# Substitutions in a minibinder against a pyridoxamine 5'-phosphate oxidase family protein

The starting design is a 64-residue minibinder that lays its strands and loops against the target, a pyridoxamine 5'-phosphate oxidase family protein from Alphaproteobacteria.

Target sequence: MISKEIDDLLAGPVMILVSTRNAAFRPAIGRGTGAAHVASLGCIDVLVSRTQWPEVVENAALGAPVAVTMVRPHDYRAFQVKGSILAVSPADDADRARAQNYISEMLVVMEALGVTPHQLSHTLVDSDLLRIRFQPTDVFSQSPGPGAGERLRTNSP

Starting binder: FNLDYGKVEKELISEKGDKSRYRFRMPFPKPSSSKTGKYFIIDRDLDKETGDFDVTLRIKDVNQ

The predicted pose of the binder on its target:
């Protein structure tokens, strides 16, 4: 079950990290360029550039595990959703529009924080987008701890 | 030199039997300053016997 807060964060300007692993248990990590909760289907879509993150996409097979970590740029509050991949598809027009909106919102938020578009051009990539659709199985939010570099872990109920 | 914000560094930390740990370093621009950046430090703990995988995130400053 995805709370309203998590739903809003998924759709908003958060830093998105996508973690996959293959059947040989070789992991890969990359960035997402937008995400959404598809409430009618009970699943989450995350958009990943195959050109930028080929290993992440290569690991993304039906039934394979995935973890999506969202980090707010202004305070580093982080959320992680783990799940199982249901489908990987080329991005359609709605997906591409979502990615463009995500990039636009991220540029605004990060500019207000002193980060230039040039600094972001290497992570806000929408070339050759794939939609990874997964069923969430665990949803976590981390309370920020004191000090920089604090470890973020999944909170198990 | 300049951080490559699109690059991820991967290191195998340990591999023992069915368990392994990898560390990824992914730089990102520091929101409070445009001159330096931070790293996401992501540790992946994998267990071939159970199929479990854990993802641990830390954030560290790039040298200041």
């Amino acid at each position: 079950m995805i709370s309203k807060e998590i739903d809003d964060l998924l759709a908003g300007p958060v830093m998105i990290l996508v973690s996959t692993r293959n059947a040989a248990f070789r992991p890969a990590i990359g960035r997402g360029t937008g995400a959404a909760h598809v409430a009618s289907l009970g699943c989450i879509d995350v958009l990943v550039s195959r050109t930028q993150w080929p290993e992440v996409v290569e690991n993304a097979a039906l039934g394979a595990p995935v973890a999506v970590t969202m980090v707010r740029p202004h305070d580093y509050r982080a959320f992680q959703v783990k799940g199982s991949i249901l489908a990987v598809s080329p991005a359609d027009d709605a997906d591409r529009a979502r990615a463009q909106n995500y990039i636009s919102e991220m540029l605004v938020v990060m500019e207000a924080l002193g980060v230039t578009p040039h600094q972001l051009s290497h992570t806000l990539v929408d070339s050759d987008l794939l939609r990874i659709r997964f069923q969430p199985t665990d949803v976590f939010s981390q309370s920020p701890g004191p000090g920089a570099g604090e470890r973020l872990r999944t909170n198990s109920p | 030199f300049n951080l490559d914000y699109g690059k991820v560094e991967k290191e195998l930390i340990s591999e023992k039997g069915d368990k392994s740990r990898y560390r990824f370093r992914m730089p990102f621009p520091k929101p409070s300053s445009s001159k330096t950046g931070k790293y996401f430090i992501i540790d992946r703990d994998l267990d071939k016997e159970t199929g479990d995988f854990d993802v641990t995130l830390r954030i560290k400053d790039v040298n200041q």

The binder's F24, M26, F40 and I42 cover a largely nonpolar patch on the target's strands, including M15, L17, P27, I29 and V71. Binder P29 reaches target V115, Q119 and L120, while binder F53 rests on target P65, V66 and A67. All structures and binding effects here are computed predictions rather than laboratory measurements.

Each trial modifies the best design so far and is compared with it.

## Trial 1: I59→V

Problem: What does shortening I59 in strand 4 do?

Solution: I59→V is predicted to impair binding. Isoleucine rests against target Y76, whereas valine keeps no stable contact, suggesting that the extra carbon is needed to reach the ring.

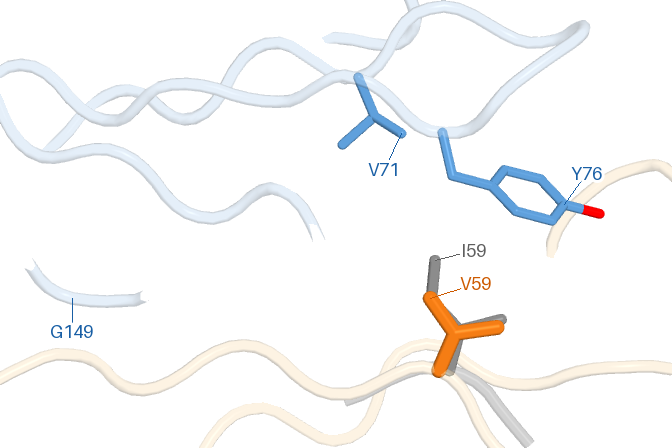
I59→V near target V71, Y76 and G149, with the old side chain gray, the new one orange and target residues blue. Here and below, any dashes link polar atoms that lie close in one sampled model; the text goes by what most predictions agree on, which may be fewer bonds.

## Trial 2: P29→V

Problem: How does valine fare in place of this loop proline?

Solution: P29→V is predicted to be harmless, but brings no advantage and is not kept. Both residues contact target V115, Q119 and L120, so proline's ring appears dispensable.

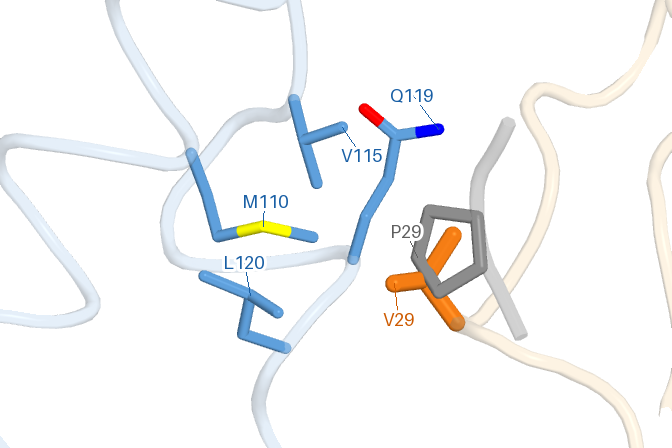
P29→V beside target M110, V115, Q119 and L120.

## Trial 3: F40→I, I42→A, L57→I, R58→E

Problem: What follows from changing strands 3 and 4 together?

Solution: The variant underperforms in silico. The smaller residues at 40 and 42 let go of target M15, L17, V71 and I29, and E58 loses arginine's contact with target R151. Binder I57 meets target T69, and the pose shifts. Lost nonpolar packing is a plausible cause, though no substitution is isolated.

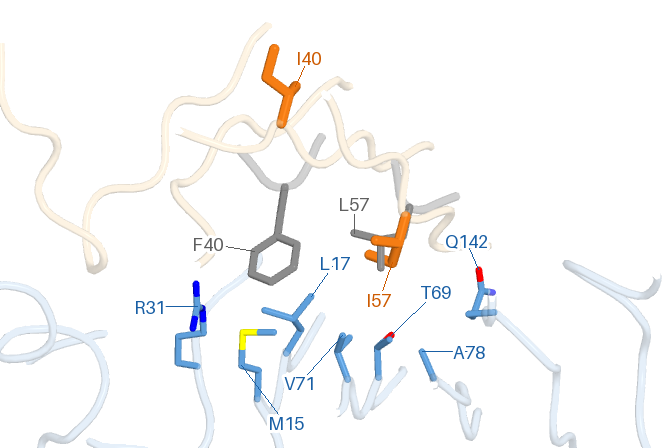
L57→I and F40→I among target M15, L17, T69 and V71.

## Trial 4: Y5→V, F40→V, I59→V

Problem: What happens with valine at these loop and strand positions?

Solution: The design is predicted to bind worse. Originally, Y5 touches target Q119, F40 the nonpolar patch and I59 target Y76. The variant cannot be placed reliably, so its contacts are unknown, but I59→V is already unfavorable alone.

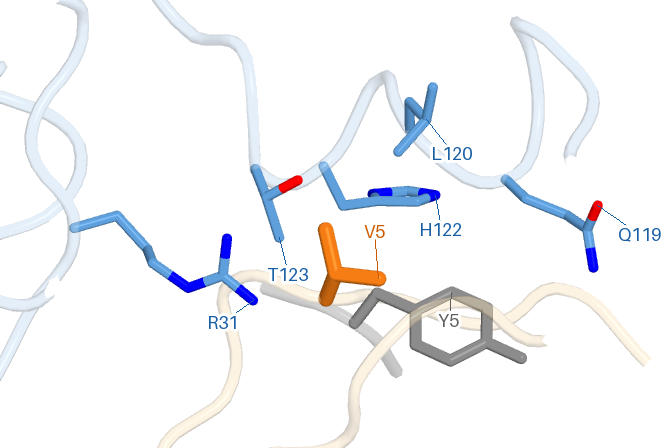
Y5→V, overlaid on the earlier pose, near target R31, Q119 and T123.

## Trial 5: Y5→S, Y22→T, F24→D, F40→V

Problem: How does the binder respond to smaller replacements for these aromatic residues?

Solution: The set is predicted to be very harmful, and no dependable pose emerges. In strand 2, Y22 and F24 ordinarily cover target P27, with F24 extending to A28 and I29. Burying aspartate there would probably be costly, on top of losing the rings.

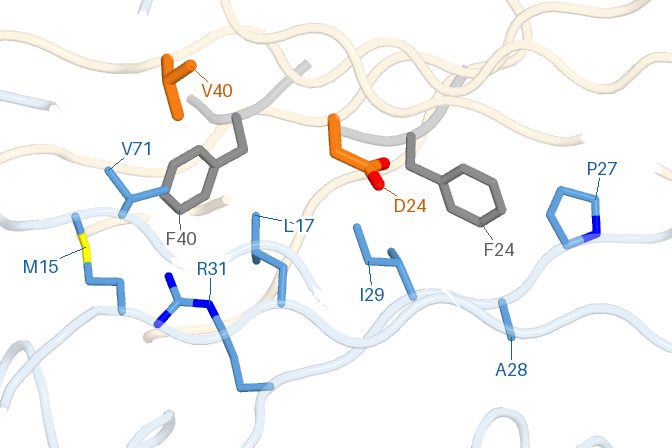
F40→V and F24→D with target M15, L17, P27 and I29.

## Trial 6: Y5→T, M26→N, D47→L, T56→Y

Problem: What comes of these substitutions across a loop and three strands?

Solution: The variant is predicted to bind far worse, and its placement is uncertain. M26 in strand 2 normally lies against target L17, I29, G30 and R31, where short, polar asparagine may fit poorly. D47 and T56 have little contact to lose, although any of the substitutions could contribute.

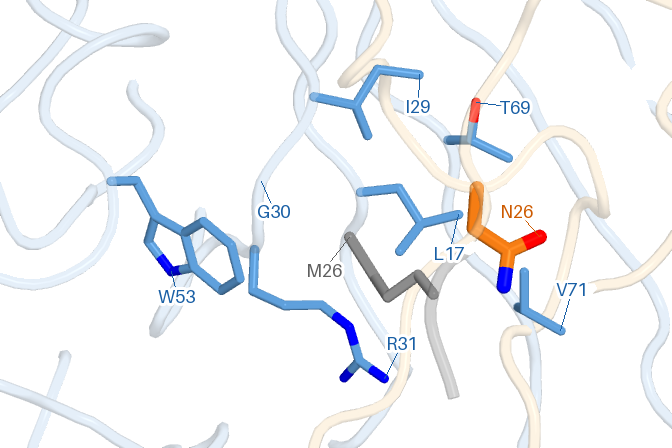
M26→N, overlaid on the earlier pose, near target L17, I29, G30 and R31.

## Trial 7: F28→Q

Problem: What if this loop phenylalanine becomes polar?

Solution: F28→Q leaves predicted binding about the same and is not adopted. Packing against target M15 and Y76 gives way to a hydrogen bond with target R31, and binder S32 gains a backbone hydrogen bond with target G114. The gains may offset the loss.

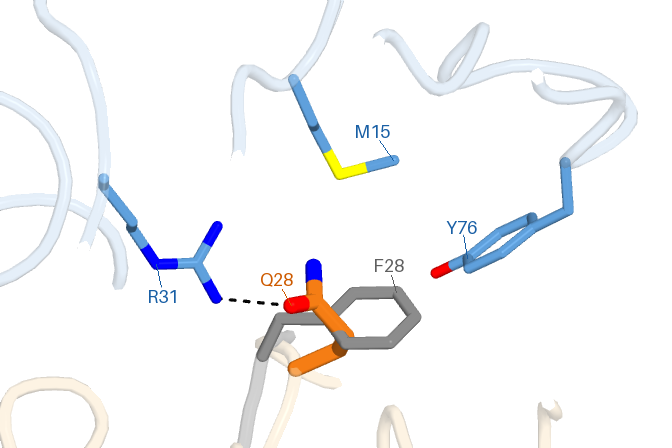
F28→Q beside target M15, R31 and Y76.

## Trial 8: D4→T, P29→W, P31→L, D43→Q

Problem: What is the effect of replacing two loop prolines and two aspartates?

Solution: The combination is predicted to be harmless, and the starting design stays. In a shifted pose, W29 keeps proline's partners and adds target M110, while L31 loses target L113. Positions 4 and 43 remain without stable contacts. Position 29 seems to have room for bulk.

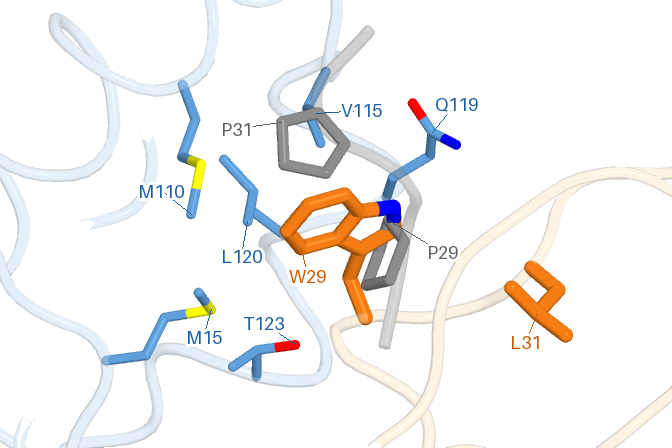
P29→W and P31→L near target M110, V115 and L120, with the old binder overlaid on the new pose.

## Trial 9: S34→D, K38→R, F40→Y, V55→T

Problem: How do new polar groups fare in a loop and strands 3 and 4?

Solution: Together they are predicted to impair binding. R38 and T55 form hydrogen bonds to target Y76 and Q80, respectively, while D34 finds no partner. However, Y40 loses target M15, the pose shifts, and binder R44 releases target T20 and P27. The added bonds apparently fail to compensate.

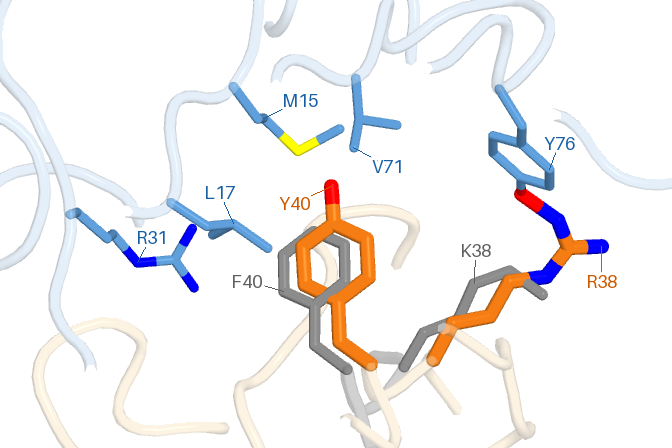
F40→Y and K38→R near target M15, L17, V71 and Y76.

## Trial 10: K10→I

Problem: What does isoleucine do in place of this strand 1 lysine?

Solution: K10→I is predicted to impair binding severely. Lysine donates a hydrogen bond to the backbone of target P27, which isoleucine's side chain cannot do. That bond may help position the binder, though the variant has no reliable pose to inspect.

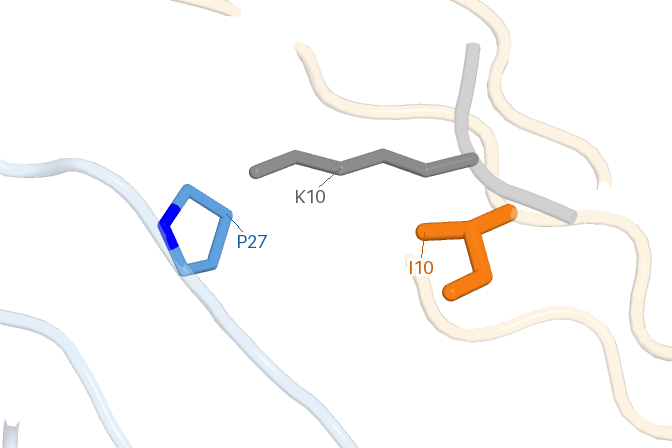
K10→I, overlaid on the earlier pose, beside target P27.

## Trial 11: D4→E, K10→M, R21→M, Y22→W

Problem: How does methionine at 10 fare alongside these other substitutions?

Solution: The variant underperforms in silico. M10 leans on target R26 and P27 but lacks lysine's hydrogen bond, again suggesting that the bond matters. W22 keeps tyrosine's contact with target P27, and binder positions 4 and 21 stay unengaged.

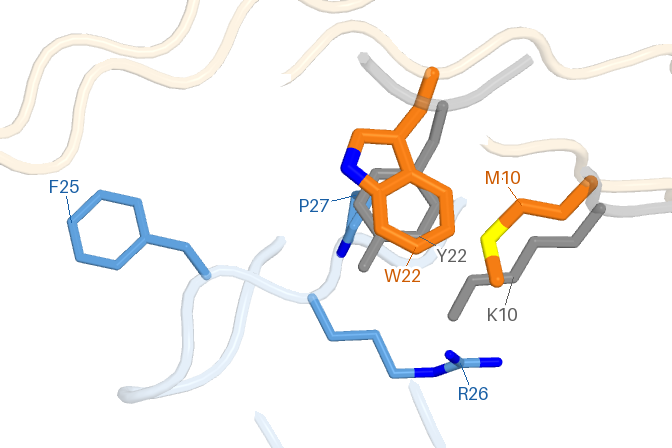
Y22→W and K10→M beside target F25, R26 and P27.

## Trial 12: P27→G, F28→I, S32→A, K38→P

Problem: What results from altering the end of strand 2 and the following loop?

Solution: The set is predicted to improve binding and becomes the best design so far. Binder P27 only grazes target R31, whereas G27 makes a backbone hydrogen bond to it. I28 retains target M15 and Y76, A32 and P38 make only glancing contact, and binder P29 gains target M110. Glycine may let the loop settle, but the same bond appears in unimproved variants, so it cannot alone explain the gain.

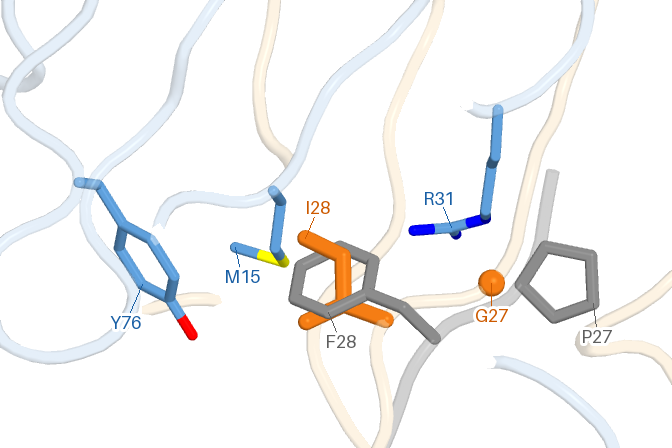
F28→I and P27→G near target M15, R31 and Y76.

## Trial 13: F53→S

Problem: What happens when strand 4 trades this ring for serine?

Solution: F53→S is predicted to be helpful and is carried forward. Serine gives up packing against target S19, T20, R21, P65, V66 and A67, but keeps the backbone hydrogen bond to target K82. Binder G6 and V55 gain backbone hydrogen bonds to target Q52 and Q142, respectively. With so much packing lost, the contacts do not clearly explain the result.

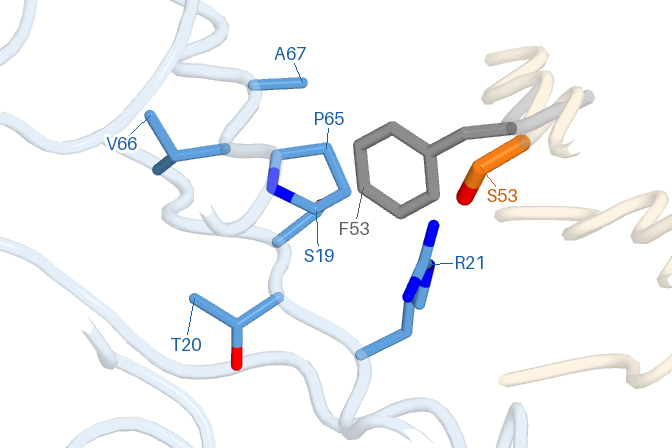
F53→S among target S19, R21, P65 and A67.

## Trial 14: E9→S, R44→M, S53→F

Problem: What if phenylalanine returns, together with substitutions in strands 1 and 3?

Solution: This variant outperforms the best design so far in silico and replaces it. M44 loses arginine's hydrogen bond to target T20, keeps target P27 and I29, and adds S19. F53 recovers its packing, binder D52 gains a salt bridge with target K82, and S9, like E9, has no stable partner. Methionine may suit this largely nonpolar surface, but its contribution is not isolated.

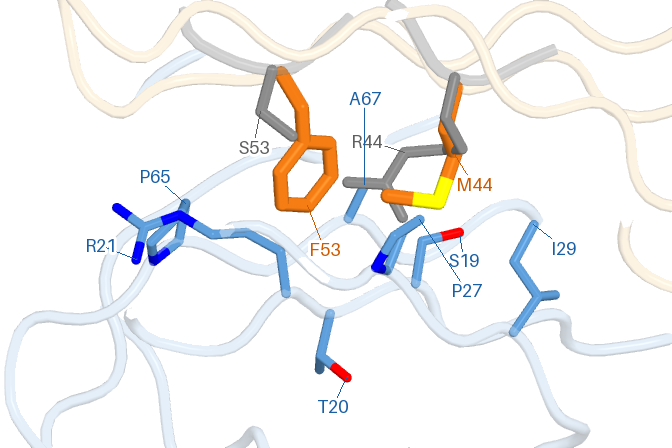
R44→M and S53→F near target S19, P27, I29 and P65.

## Trial 15: M26→Q, F40→W, L57→S

Problem: How do a larger ring and two polar residues fare on the strands?

Solution: The combination is predicted to be harmful. Q26 hydrogen-bonds to target R31 but loses methionine's packing against L17 and G30. W40 keeps phenylalanine's partners and adds target R31, while position 57 remains marginal. Binder Y5 and G27 lose their backbone bonds to that arginine, perhaps because the new side chains disturb it.

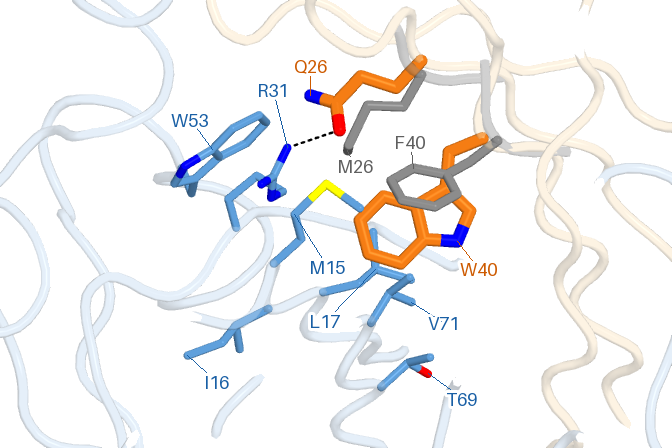
F40→W and M26→Q among target M15, L17, R31 and V71.

## Trial 16: V8→M, Y22→V, L57→W

Problem: What comes of enlarging positions 8 (loop) and 57 (strand 4) while shrinking 22?

Solution: The design is predicted to bind worse. M8 keeps target W53 and adds I29, V22 retains target P27, and W57 engages target T69, V71, A78 and Q142, which leucine only brushes. Yet binder Y5 and G27 again lose their bonds to target R31, which may outweigh the extra packing.

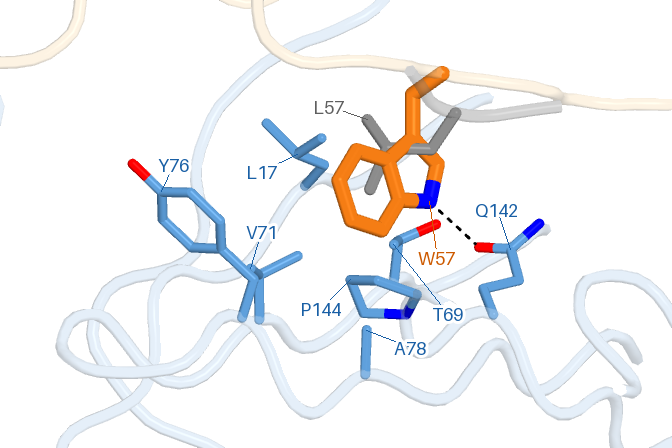
L57→W among target T69, V71, A78 and Q142.

## The best design overall

The trial 14 design carries E9→S, P27→G, F28→I, S32→A, K38→P and R44→M. It is predicted to bind far better than the start, with a confidently modelled interface.

Final binder: FNLDYGKVSKELISEKGDKSRYRFRMGIPKPASSKTGPYFIIDMDLDKETGDFDVTLRIKDVNQ

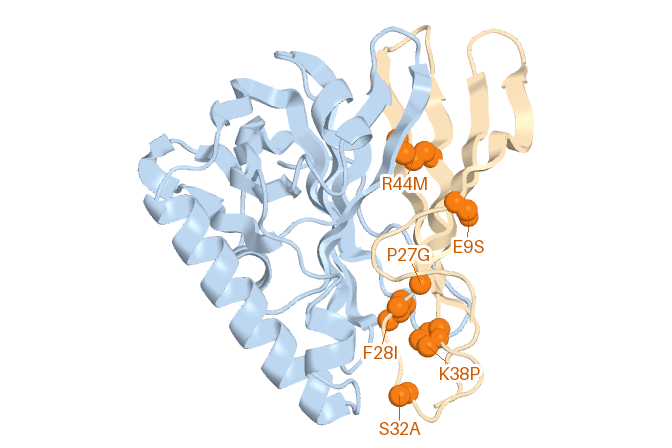
The final complex, with the target pale blue, the binder pale orange and side chains that differ from the start as orange spheres.

## What this target wants

The predictions favor nonpolar coverage of target M15, L17, P27, I29 and V71 by binder F24, M26, F40, I42 and M44, although this evidence comes from combined substitutions. Single substitutions support lysine at 10, bonding to the backbone of target P27, and isoleucine at 59, reaching target Y76. The favored design also offers backbone hydrogen bonds to target R31 from Y5 and G27, and pairs D52 and D54 with target K82.

Binder positions 28, 29 and 53 accept varied side chains. The predictions argue against removing K10's amine, shortening I59, making 24 or 26 polar, or replacing F40. They also disfavor added bulk where it comes at the expense of the backbone bonds to target R31.